# Shaping a minibinder against a HEPN domain protein

Let us begin with a tyrosine. It sits on a helix of our target, a HEPN domain-containing protein from Gammaproteobacteria, and offers a partner both an aromatic ring and a hydroxyl group.

Here is the target: MGSNENLENLLRSGGLKAEPPDRKECEGLMRSAMDRLKDAQTASLSFASRFDLAYNAAHGLALTALRLSGFRSDKRYLVFQCLVHTADVSKVQVRLFALCHERRNLAEYEGYMDEDEALLAQLLESAAQLLARVQEQMGEL

And here is our starting minibinder, 70 residues long: MSFEEALELLKEKLRSSDFDAGYVYGGVLFIKDPKTGKINAYNEDTFELLASKVPVEEAVETLIAFMEAN

Co-folded model of the target and the binder:
Amino acid sequence: MGSNENLENLLRSGGLKAEPPDRKECEGLMRSAMDRLKDAQTASLSFASRFDLAYNAAHGLALTALRLSGFRSDKRYLVFQCLVHTADVSKVQVRLFALCHERRNLAEYEGYMDEDEALLAQLLESAAQLLARVQEQMGEL
Amino acid sequence: MSFEEALELLKEKLRSSDFDAGYVYGGVLFIKDPKTGKINAYNEDTFELLASKVPVEEAVETLIAFMEAN
Repeated sequence: MGSNENLENLLRSGGLKAEPPDRKECEGLMRSAMDRLKDAQTASLSFASRFDLAYNAAHGLALTALRLSGFRSDKRYLVFQCLVHTADVSKVQVRLFALCHERRNLAEYEGYMDEDEALLAQLLESAAQLLARVQEQMGEL
Repeated sequence: MSFEEALELLKEKLRSSDFDAGYVYGGVLFIKDPKTGKINAYNEDTFELLASKVPVEEAVETLIAFMEAN
């Protein structure tokens, strides 16, 4: 389903930049995300710490999928939105990542975050699914 | 949430000085350039550019036109 035509539309409009995939970079991004997901499951950490770890893991995986597709972007919101095309992620899951992005941005401005354990659980599950998909893409080189 | 309320929320989000701001509504993806405050609007699915570097009011008009056509 991932046609490059849709990502090319973003490239033409300046939302993405073209950059050939770099295997070492992508392996590093994926390993960092894996470590963060493992750490996010540490029950003794605060909610905010676990959420930050899970969120940054999800973003790192989304960025890996984009980089494997031959693009890059500094806009995290856009990187998540590309997942429909870069990793065949459903729109429902993309909306979950977008919600988490908004909650993280709000927390950085306000200095606190509502402790929504259900949202964190959904984020962790979705990030784990994304990890599995990105690992497949790395193996398909 | 009513359509008018959703439009006001969209305007609030798009006027925000929030770094890395974006929003999706009605099948349209909005991305704000934090340096200029101008907004690109895209088809959420195809990423076809619907409006380029427009102010908030024009981004909202783009949404309305897109929803009426779809």

That tyrosine is the target's Tyr77. The binder lays two strands against it, while its loops reach the surrounding helices. Each mutant is made from the best design so far, which we call the parent sequence. All structures and outcomes here are computational estimates, and none has been measured.

## 1. Phe19Glu and Leu29Ile

The binder's loop residue Phe19 grazes the target's Asn105 and Tyr109, while Leu29, on the second strand, rests against target Tyr77 and Gln81. Modelled in complex with the target, this mutant is seemingly a stronger binder, and becomes the parent sequence.

Ile29 keeps the same partners, and binder Phe47 gains packing, although Glu19 sits near the like charge of target Glu108 and binder Lys13 loses a salt bridge. Perhaps the interface settles differently, but we cannot credit either mutation alone.

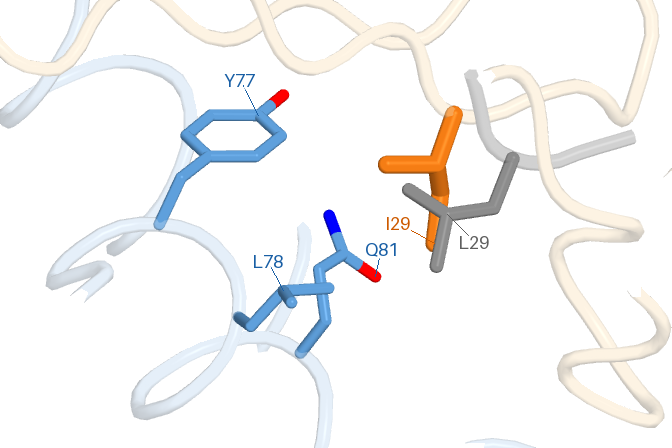
Leu29Ile, with the old side chain gray, the new one orange, and target Tyr77, Leu78 and Gln81 blue. Throughout, dashed lines are the polar contacts of just the one model drawn; the text follows the consensus of the predictions, so the two can differ.

## 2. Arg15Phe

Arg15, in a binder loop, has no lasting contact with the target. Arg15Phe is predicted to leave us a stronger binder, so we carry it forward. The phenylalanine finds no steady partner either, and the contacts do not explain the gain.

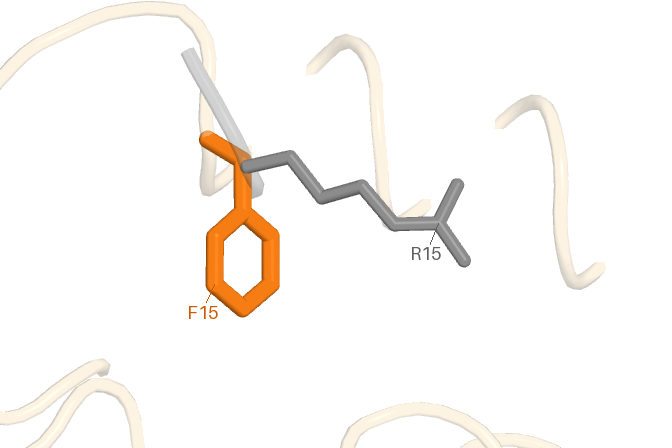
Arg15Phe, with no target residue near enough to draw.

## 3. Ala21Ile, Asp45Ile and Phe47Trp

Ala21, on the first strand, brushes target Asn105. In a loop, Asp45 bonds to target Asn6 and Lys91, and Phe47 nestles among target Asn6, Leu7, Leu10, Gln81, Cys82 and His85. These mutations likely make the modelled binder far looser than the parent sequence.

The mutant cannot be placed reliably on the target. Crowding by the bulkier side chains is one possible cause.

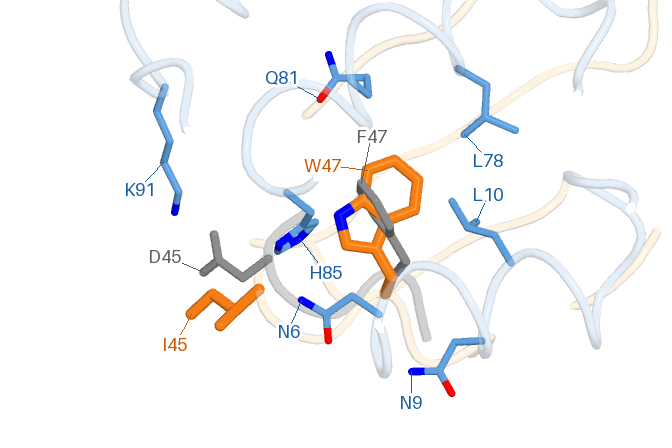
Phe47Trp and Asp45Ile, with target Asn6, Leu10, His85 and Lys91.

## 4. Ser16Arg, Val24Thr and Asp45Glu

Loop residue Ser16 skims target Leu106 and Tyr109, first-strand Val24 makes a backbone hydrogen bond to target Tyr77, and Asp45 pairs with target Lys91. The modelled mutant appears to bind more strongly, and is our new parent sequence.

Arg16 lies along target Leu106 and Tyr109 and forms a salt bridge with Glu110. Thr24 adds hydrogen bonds to target Tyr77 and Gln81, and binder Ser17 bonds to target Asn105. Together these plausibly outweigh the salt bridge lost at position 45.

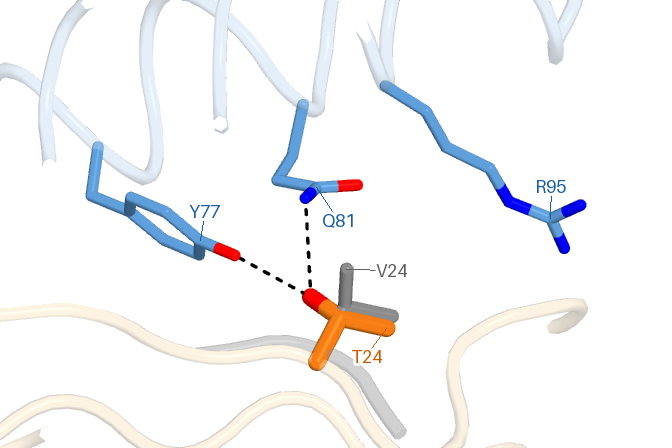
Val24Thr, with target Tyr77, Gln81 and Arg95.

## 5. Thr24Ile, Ile31Tyr and Thr46His

Thr24 bonds to target Tyr77 and Gln81, second-strand Ile31 touches target Tyr77 and Leu78, and the loop backbone at Thr46 bonds to target Asn9. The mutations leave a binder predicted to be about equally good, so the parent sequence stays.

Ile24 gives up its hydrogen bonds but touches target Gln81, while Tyr31 reaches target Lys75 and His46 bonds to target Asn6. Gains and losses may cancel.

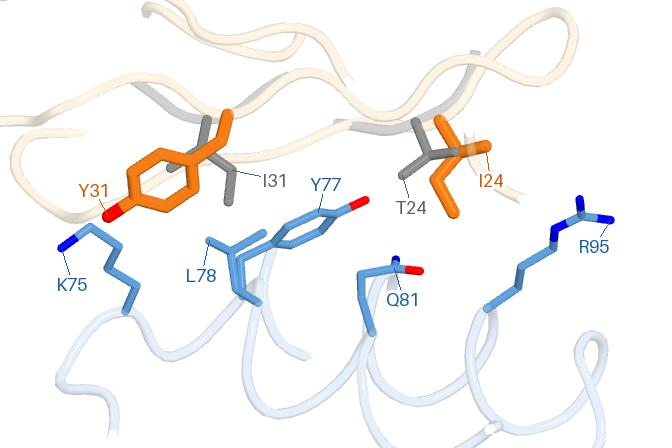
Ile31Tyr and Thr24Ile, with target Lys75, Tyr77, Leu78 and Gln81.

## 6. Tyr42Arg and Glu48Asp

Tyr42, on the third strand, leans on target Leu10, and loop residue Glu48 hardly meets target Asn9. Relative to the parent sequence, the pair is expected to make the binder far looser.

No dependable complex emerges. A charge may be unwelcome beside that leucine, though this mutant cannot separate the two mutations.

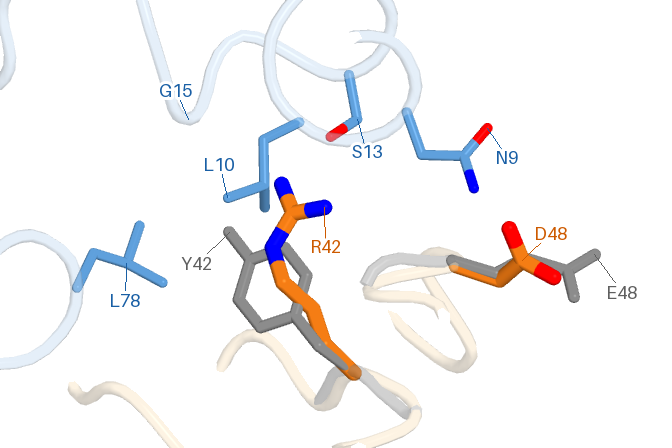
Tyr42Arg and Glu48Asp laid onto the earlier design's pose, with target Asn9, Leu10 and Ser13.

## 7. Thr24Glu, Ile29Val and Ile31Leu

All three original strand residues contact target Tyr77, and Thr24 and Ile29 also meet target Gln81. In the modelled complex, this mutant is seemingly a weaker binder.

Glu24 trades threonine's side-chain hydrogen bonds for a salt bridge with target Arg95, and Leu31 adds target Lys75. But Val29 no longer reaches the tyrosine, and binder residues 16, 17 and 19 lose contacts, which suggests a poorer overall fit.

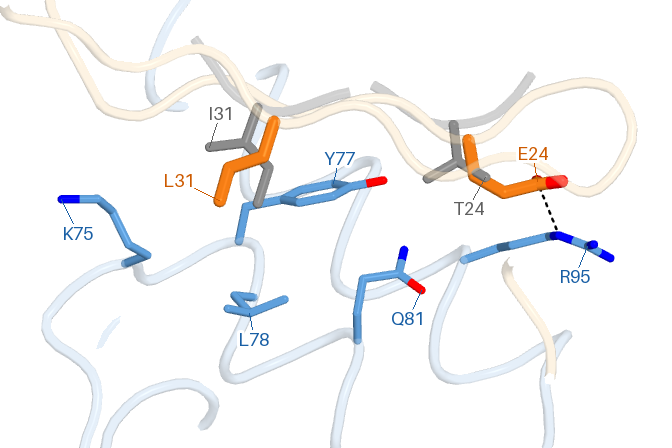
Thr24Glu and Ile31Leu, with target Lys75, Tyr77, Gln81 and Arg95.

## 8. Glu45Gln

Glu45 bonds to target Asn6 through its backbone. Glu45Gln leaves an about equally good binder in the prediction, and is not kept. Glutamine makes the same backbone bond, which presumably explains why the charge is dispensable.

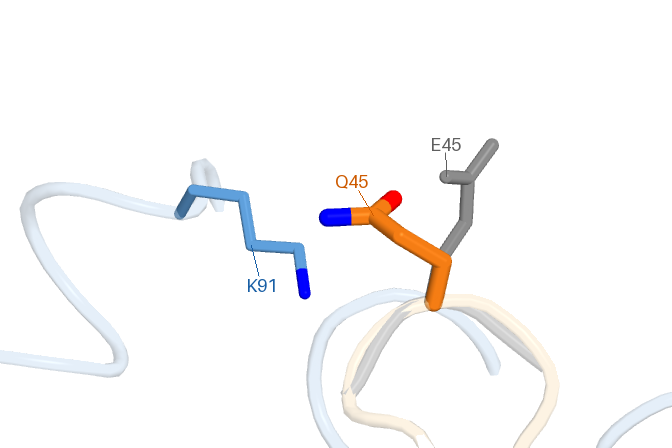
Glu45Gln, with target Lys91.

## 9. Arg16Ser, Thr24Ser and Phe47Leu

Arg16 engages target Leu106, Tyr109 and Glu110, Thr24 bonds to target Tyr77 and Gln81, and Phe47 fills the pocket between target Leu10 and His85. These mutations likely loosen predicted binding relative to the parent sequence.

Ser24 preserves the hydrogen bonds, but Ser16 only grazes target Tyr109, and Leu47 retains just target Asn6 and Leu10. Lost packing is a reasonable explanation.

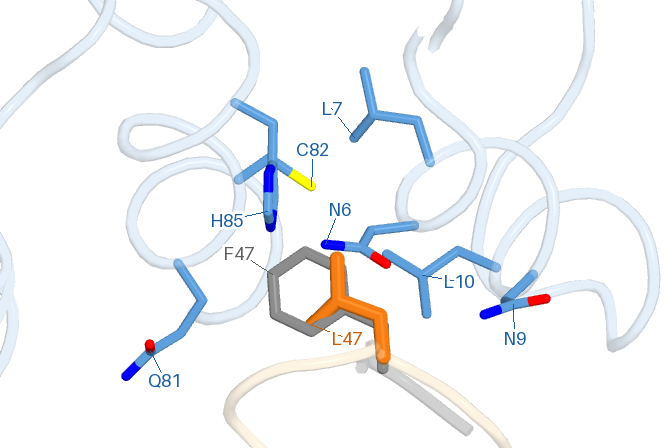
Phe47Leu, with target Asn6, Leu10, Cys82 and His85.

## 10. Glu19Lys, Asp20Ser and Glu44Gln

In the parent sequence's loops, Glu19 pairs with target Arg104 and Glu44 with target Arg95. Asp20 bonds to the target backbone at Arg76 and Tyr77, and through its own backbone to target His101 and Asn105. Modelled with the target, the mutant looks like a far weaker binder.

Lys19 finds target Glu108, but both original salt bridges vanish, as do the hydrogen bonds at position 20. A new charge pair apparently cannot replace that network.

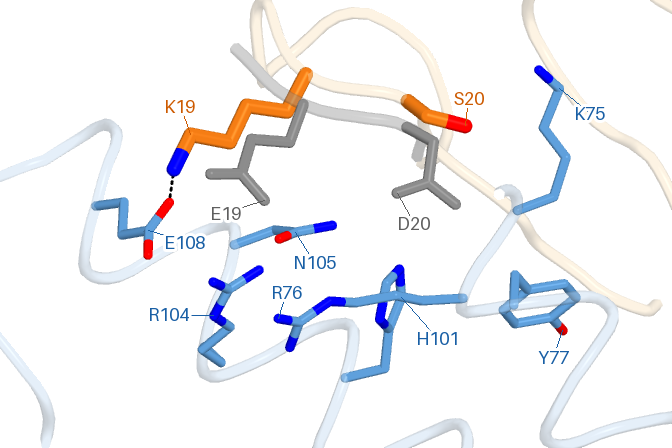
Asp20Ser and Glu19Lys, with target Arg76, Tyr77, Arg104 and Glu108.

## 11. Glu45Gln and Leu49Asn

The backbone of Glu45 holds target Asn6, and loop residue Leu49 rests on target Ser13. We are left with a binder computed to be about as good, and retain the parent sequence. Both contacts survive, suggesting that the small, polar serine needs no hydrophobic partner.

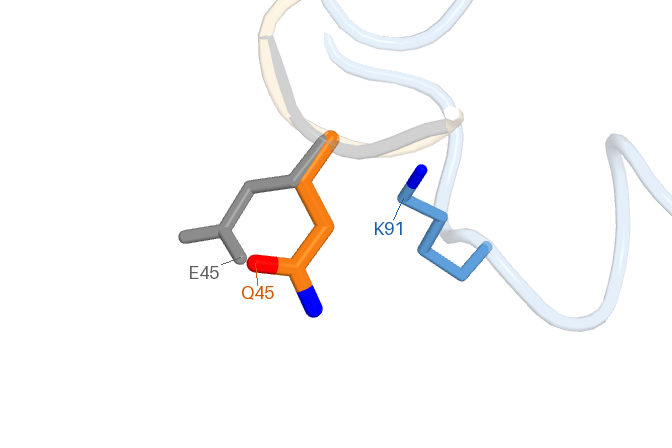
Glu45Gln, shown with target Lys91.

## 12. Tyr23Phe and Phe47Asn

First-strand Tyr23 lightly touches target Tyr77 and Glu102, while Phe47 occupies its pocket. The pair likely makes the modelled binder looser than the parent sequence.

Phe23 behaves much like the tyrosine, but Asn47 reaches only target Asn6 and Leu10. We saw the same with leucine, so an underfilled pocket is the probable cause.

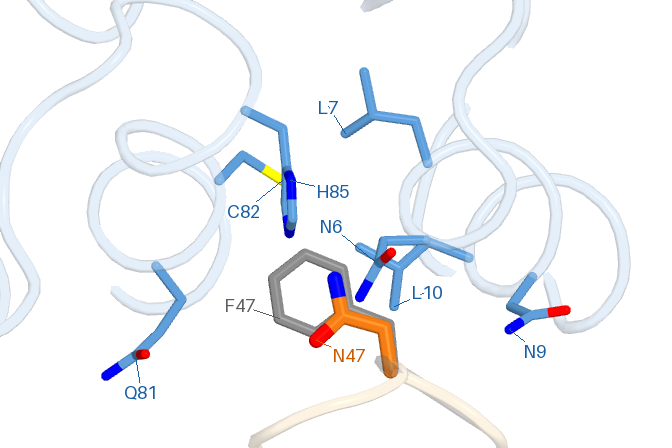
Phe47Asn, with target Asn6, Leu10, Cys82 and His85.

## 13. Arg16Glu, Tyr23Phe and Ile31Val

Arg16 pairs with target Glu110, Tyr23 skims target Tyr77, and Ile31 covers target Tyr77 and Leu78. The modelled mutant is seemingly no different as a binder, and is set aside.

Glu16 still touches target Tyr109 but faces the like charge of Glu110, and Val31 keeps only target Leu78. The contacts do not explain this tolerance, which cautions us against crediting Arg16 alone for mutant 4.

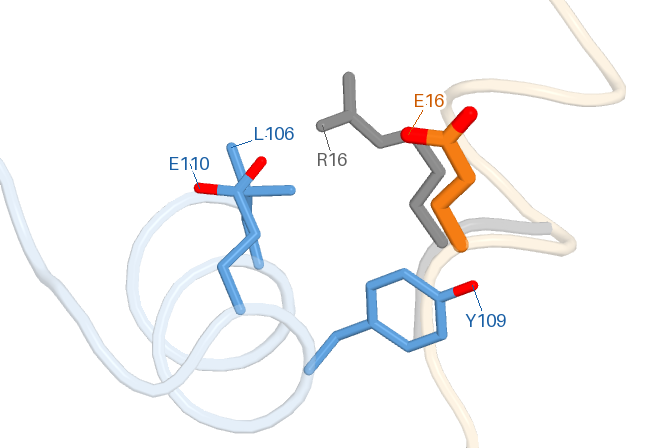
Arg16Glu, with target Leu106, Tyr109 and Glu110.

## 14. Tyr42Lys

Tyr42 lies against target Leu10. Tyr42Lys is predicted to leave a weaker binder. Lysine still touches the leucine and even adds a hydrogen bond to target Ser13, so we infer that a flexible, charged chain is a poor substitute for the broad ring.

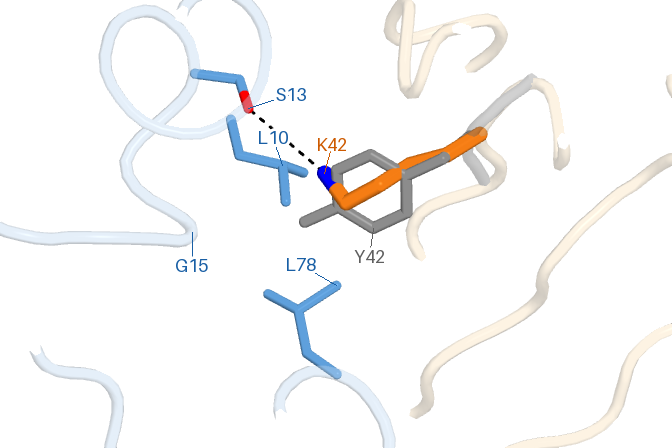
Tyr42Lys, with target Leu10, Ser13, Gly15 and Leu78.

## 15. Leu49Glu

We return to Leu49, beside target Ser13. Leu49Glu likely makes predicted binding neither tighter nor looser, and the parent sequence stands. Glutamate keeps the contact, as asparagine does, so this position seems undemanding.

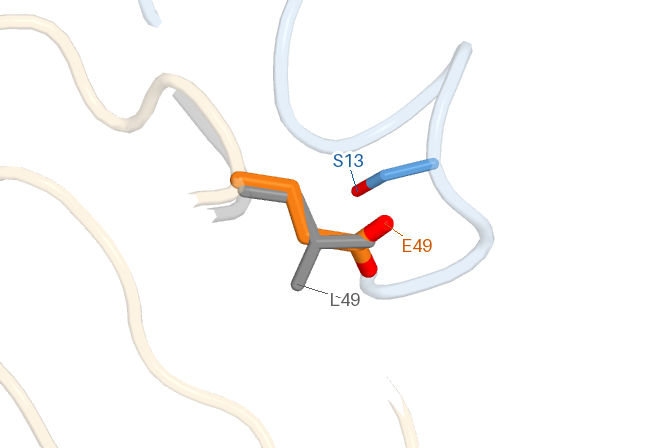
Leu49Glu, with target Ser13.

## 16. Asp18Tyr, Ile29Leu and Glu45Asp

Loop residue Asp18 brushes target Tyr109, Ile29 sits on target Tyr77 and Gln81, and Glu45 bonds to target Asn6. In the computed complex, this mutant seems to bind about as well, and is not adopted.

Tyr18 packs against target Glu108 and Tyr109, Leu29 keeps the same partners, and Asp45 restores the salt bridge with target Lys91. Perhaps these added contacts are too exposed to water to help much.

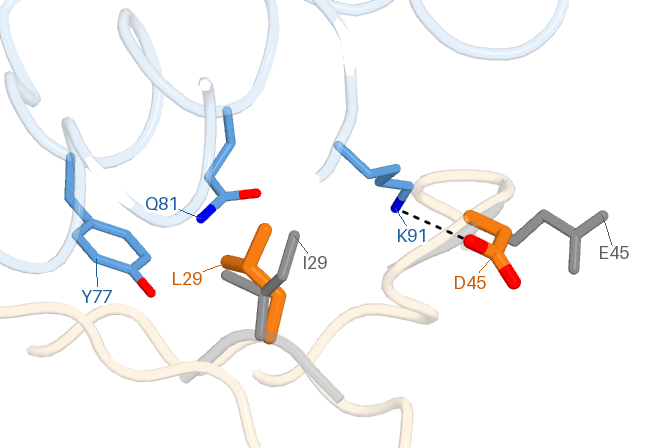
Glu45Asp and Ile29Leu, with target Tyr77, Gln81 and Lys91.

## 17. Glu19Met and Tyr42Met

Glu19 pairs with target Arg104, and Tyr42 covers target Leu10. The two methionines leave a binder expected to be weaker.

Met42 touches target Leu10 and Leu78, but Met19 loses the salt bridge, and binder Arg16 and Ser17 shed contacts. The missing ring, the disturbed loop or both could be responsible.

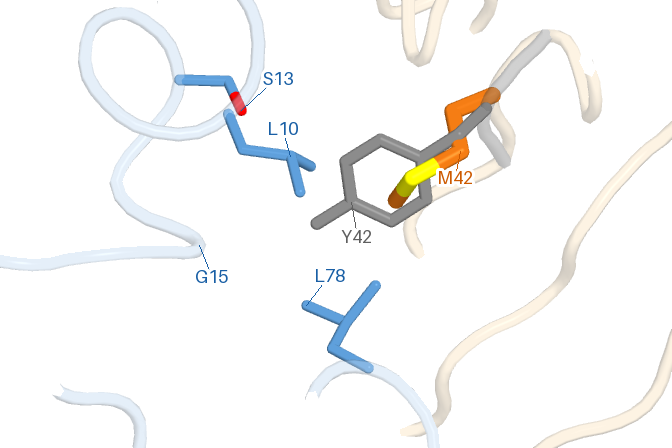
Tyr42Met, with target Leu10, Ser13, Gly15 and Leu78.

## 18. Gly22Tyr

Gly22, on the first strand, only just meets target Tyr77 and His101. Gly22Tyr likely makes the modelled binder far looser than the parent sequence.

The new ring packs against target Lys75 and Tyr77, but binder Arg16, Ser17 and Glu19 lose their holds on target Leu106, Asn105 and Arg104. The added bulk may wedge that loop away.

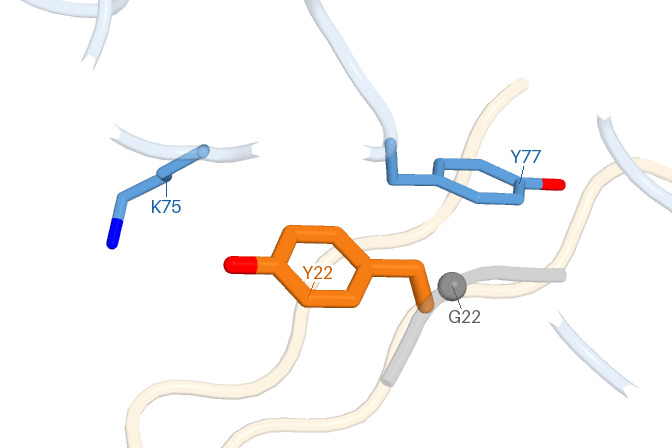
Gly22Tyr, with target Lys75 and Tyr77.

## 19. Lys13Arg and Ile29Val

Lys13, on the binder's first helix, pairs with target Glu102 in this parent sequence, and Ile29 contacts target Tyr77 and Gln81. The mutations leave a weaker binder in the prediction.

Both new residues keep those partners, yet binder Asp20 loses its bond to the backbone of target Tyr77. The smaller valine may support this region less well, as in mutant 7, though it is never tested alone.

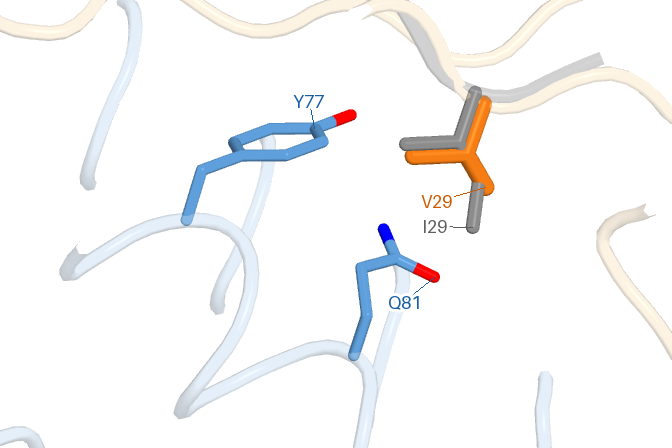
Ile29Val, with target Tyr77 and Gln81.

## What this target wants

Our best design is mutant 4, predicted to bind far better than the start, with a confidently modelled interface. It carries Arg15Phe, Ser16Arg, Phe19Glu, Val24Thr, Leu29Ile and Asp45Glu.

Here is its sequence: MSFEEALELLKEKLFRSDEDAGYTYGGVIFIKDPKTGKINAYNEETFELLASKVPVEEAVETLIAFMEAN

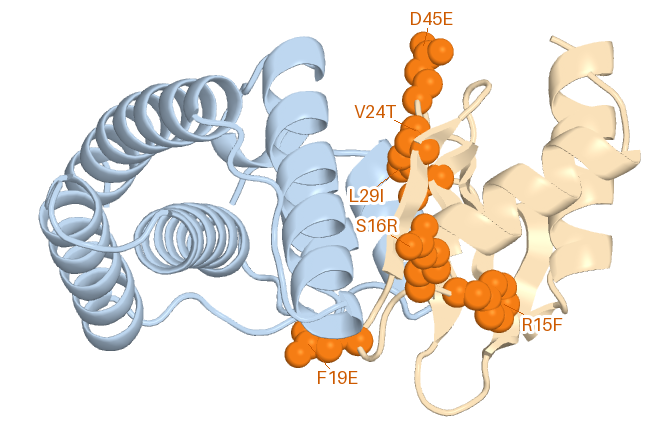
The whole final complex, with the target pale blue, the binder pale orange, and side chains that differ from the start as orange spheres.

The predictions favor aromatic rings on the target's hydrophobic patch: binder Tyr42 against target Leu10 and, judging from combined mutations, binder Phe47 in the adjoining pocket. Around target Tyr77, they favor a binder with glycine at 22, isoleucine or leucine at 29, and probably Asp20 gripping the target backbone. Binder Glu19 and Glu44 complement target Arg104 and Arg95, though their separate contributions are unresolved, and binder Phe15 helps for reasons we cannot see.

Binder positions 45 and 49 accept several polar side chains, and 16, 24 and 31 tolerate some changes. What the predictions advise against is bulk at 22, positive charge at 42 and, less certainly, replacing Phe47, shortening residue 29 or stripping the acids from 19, 20 and 44 together.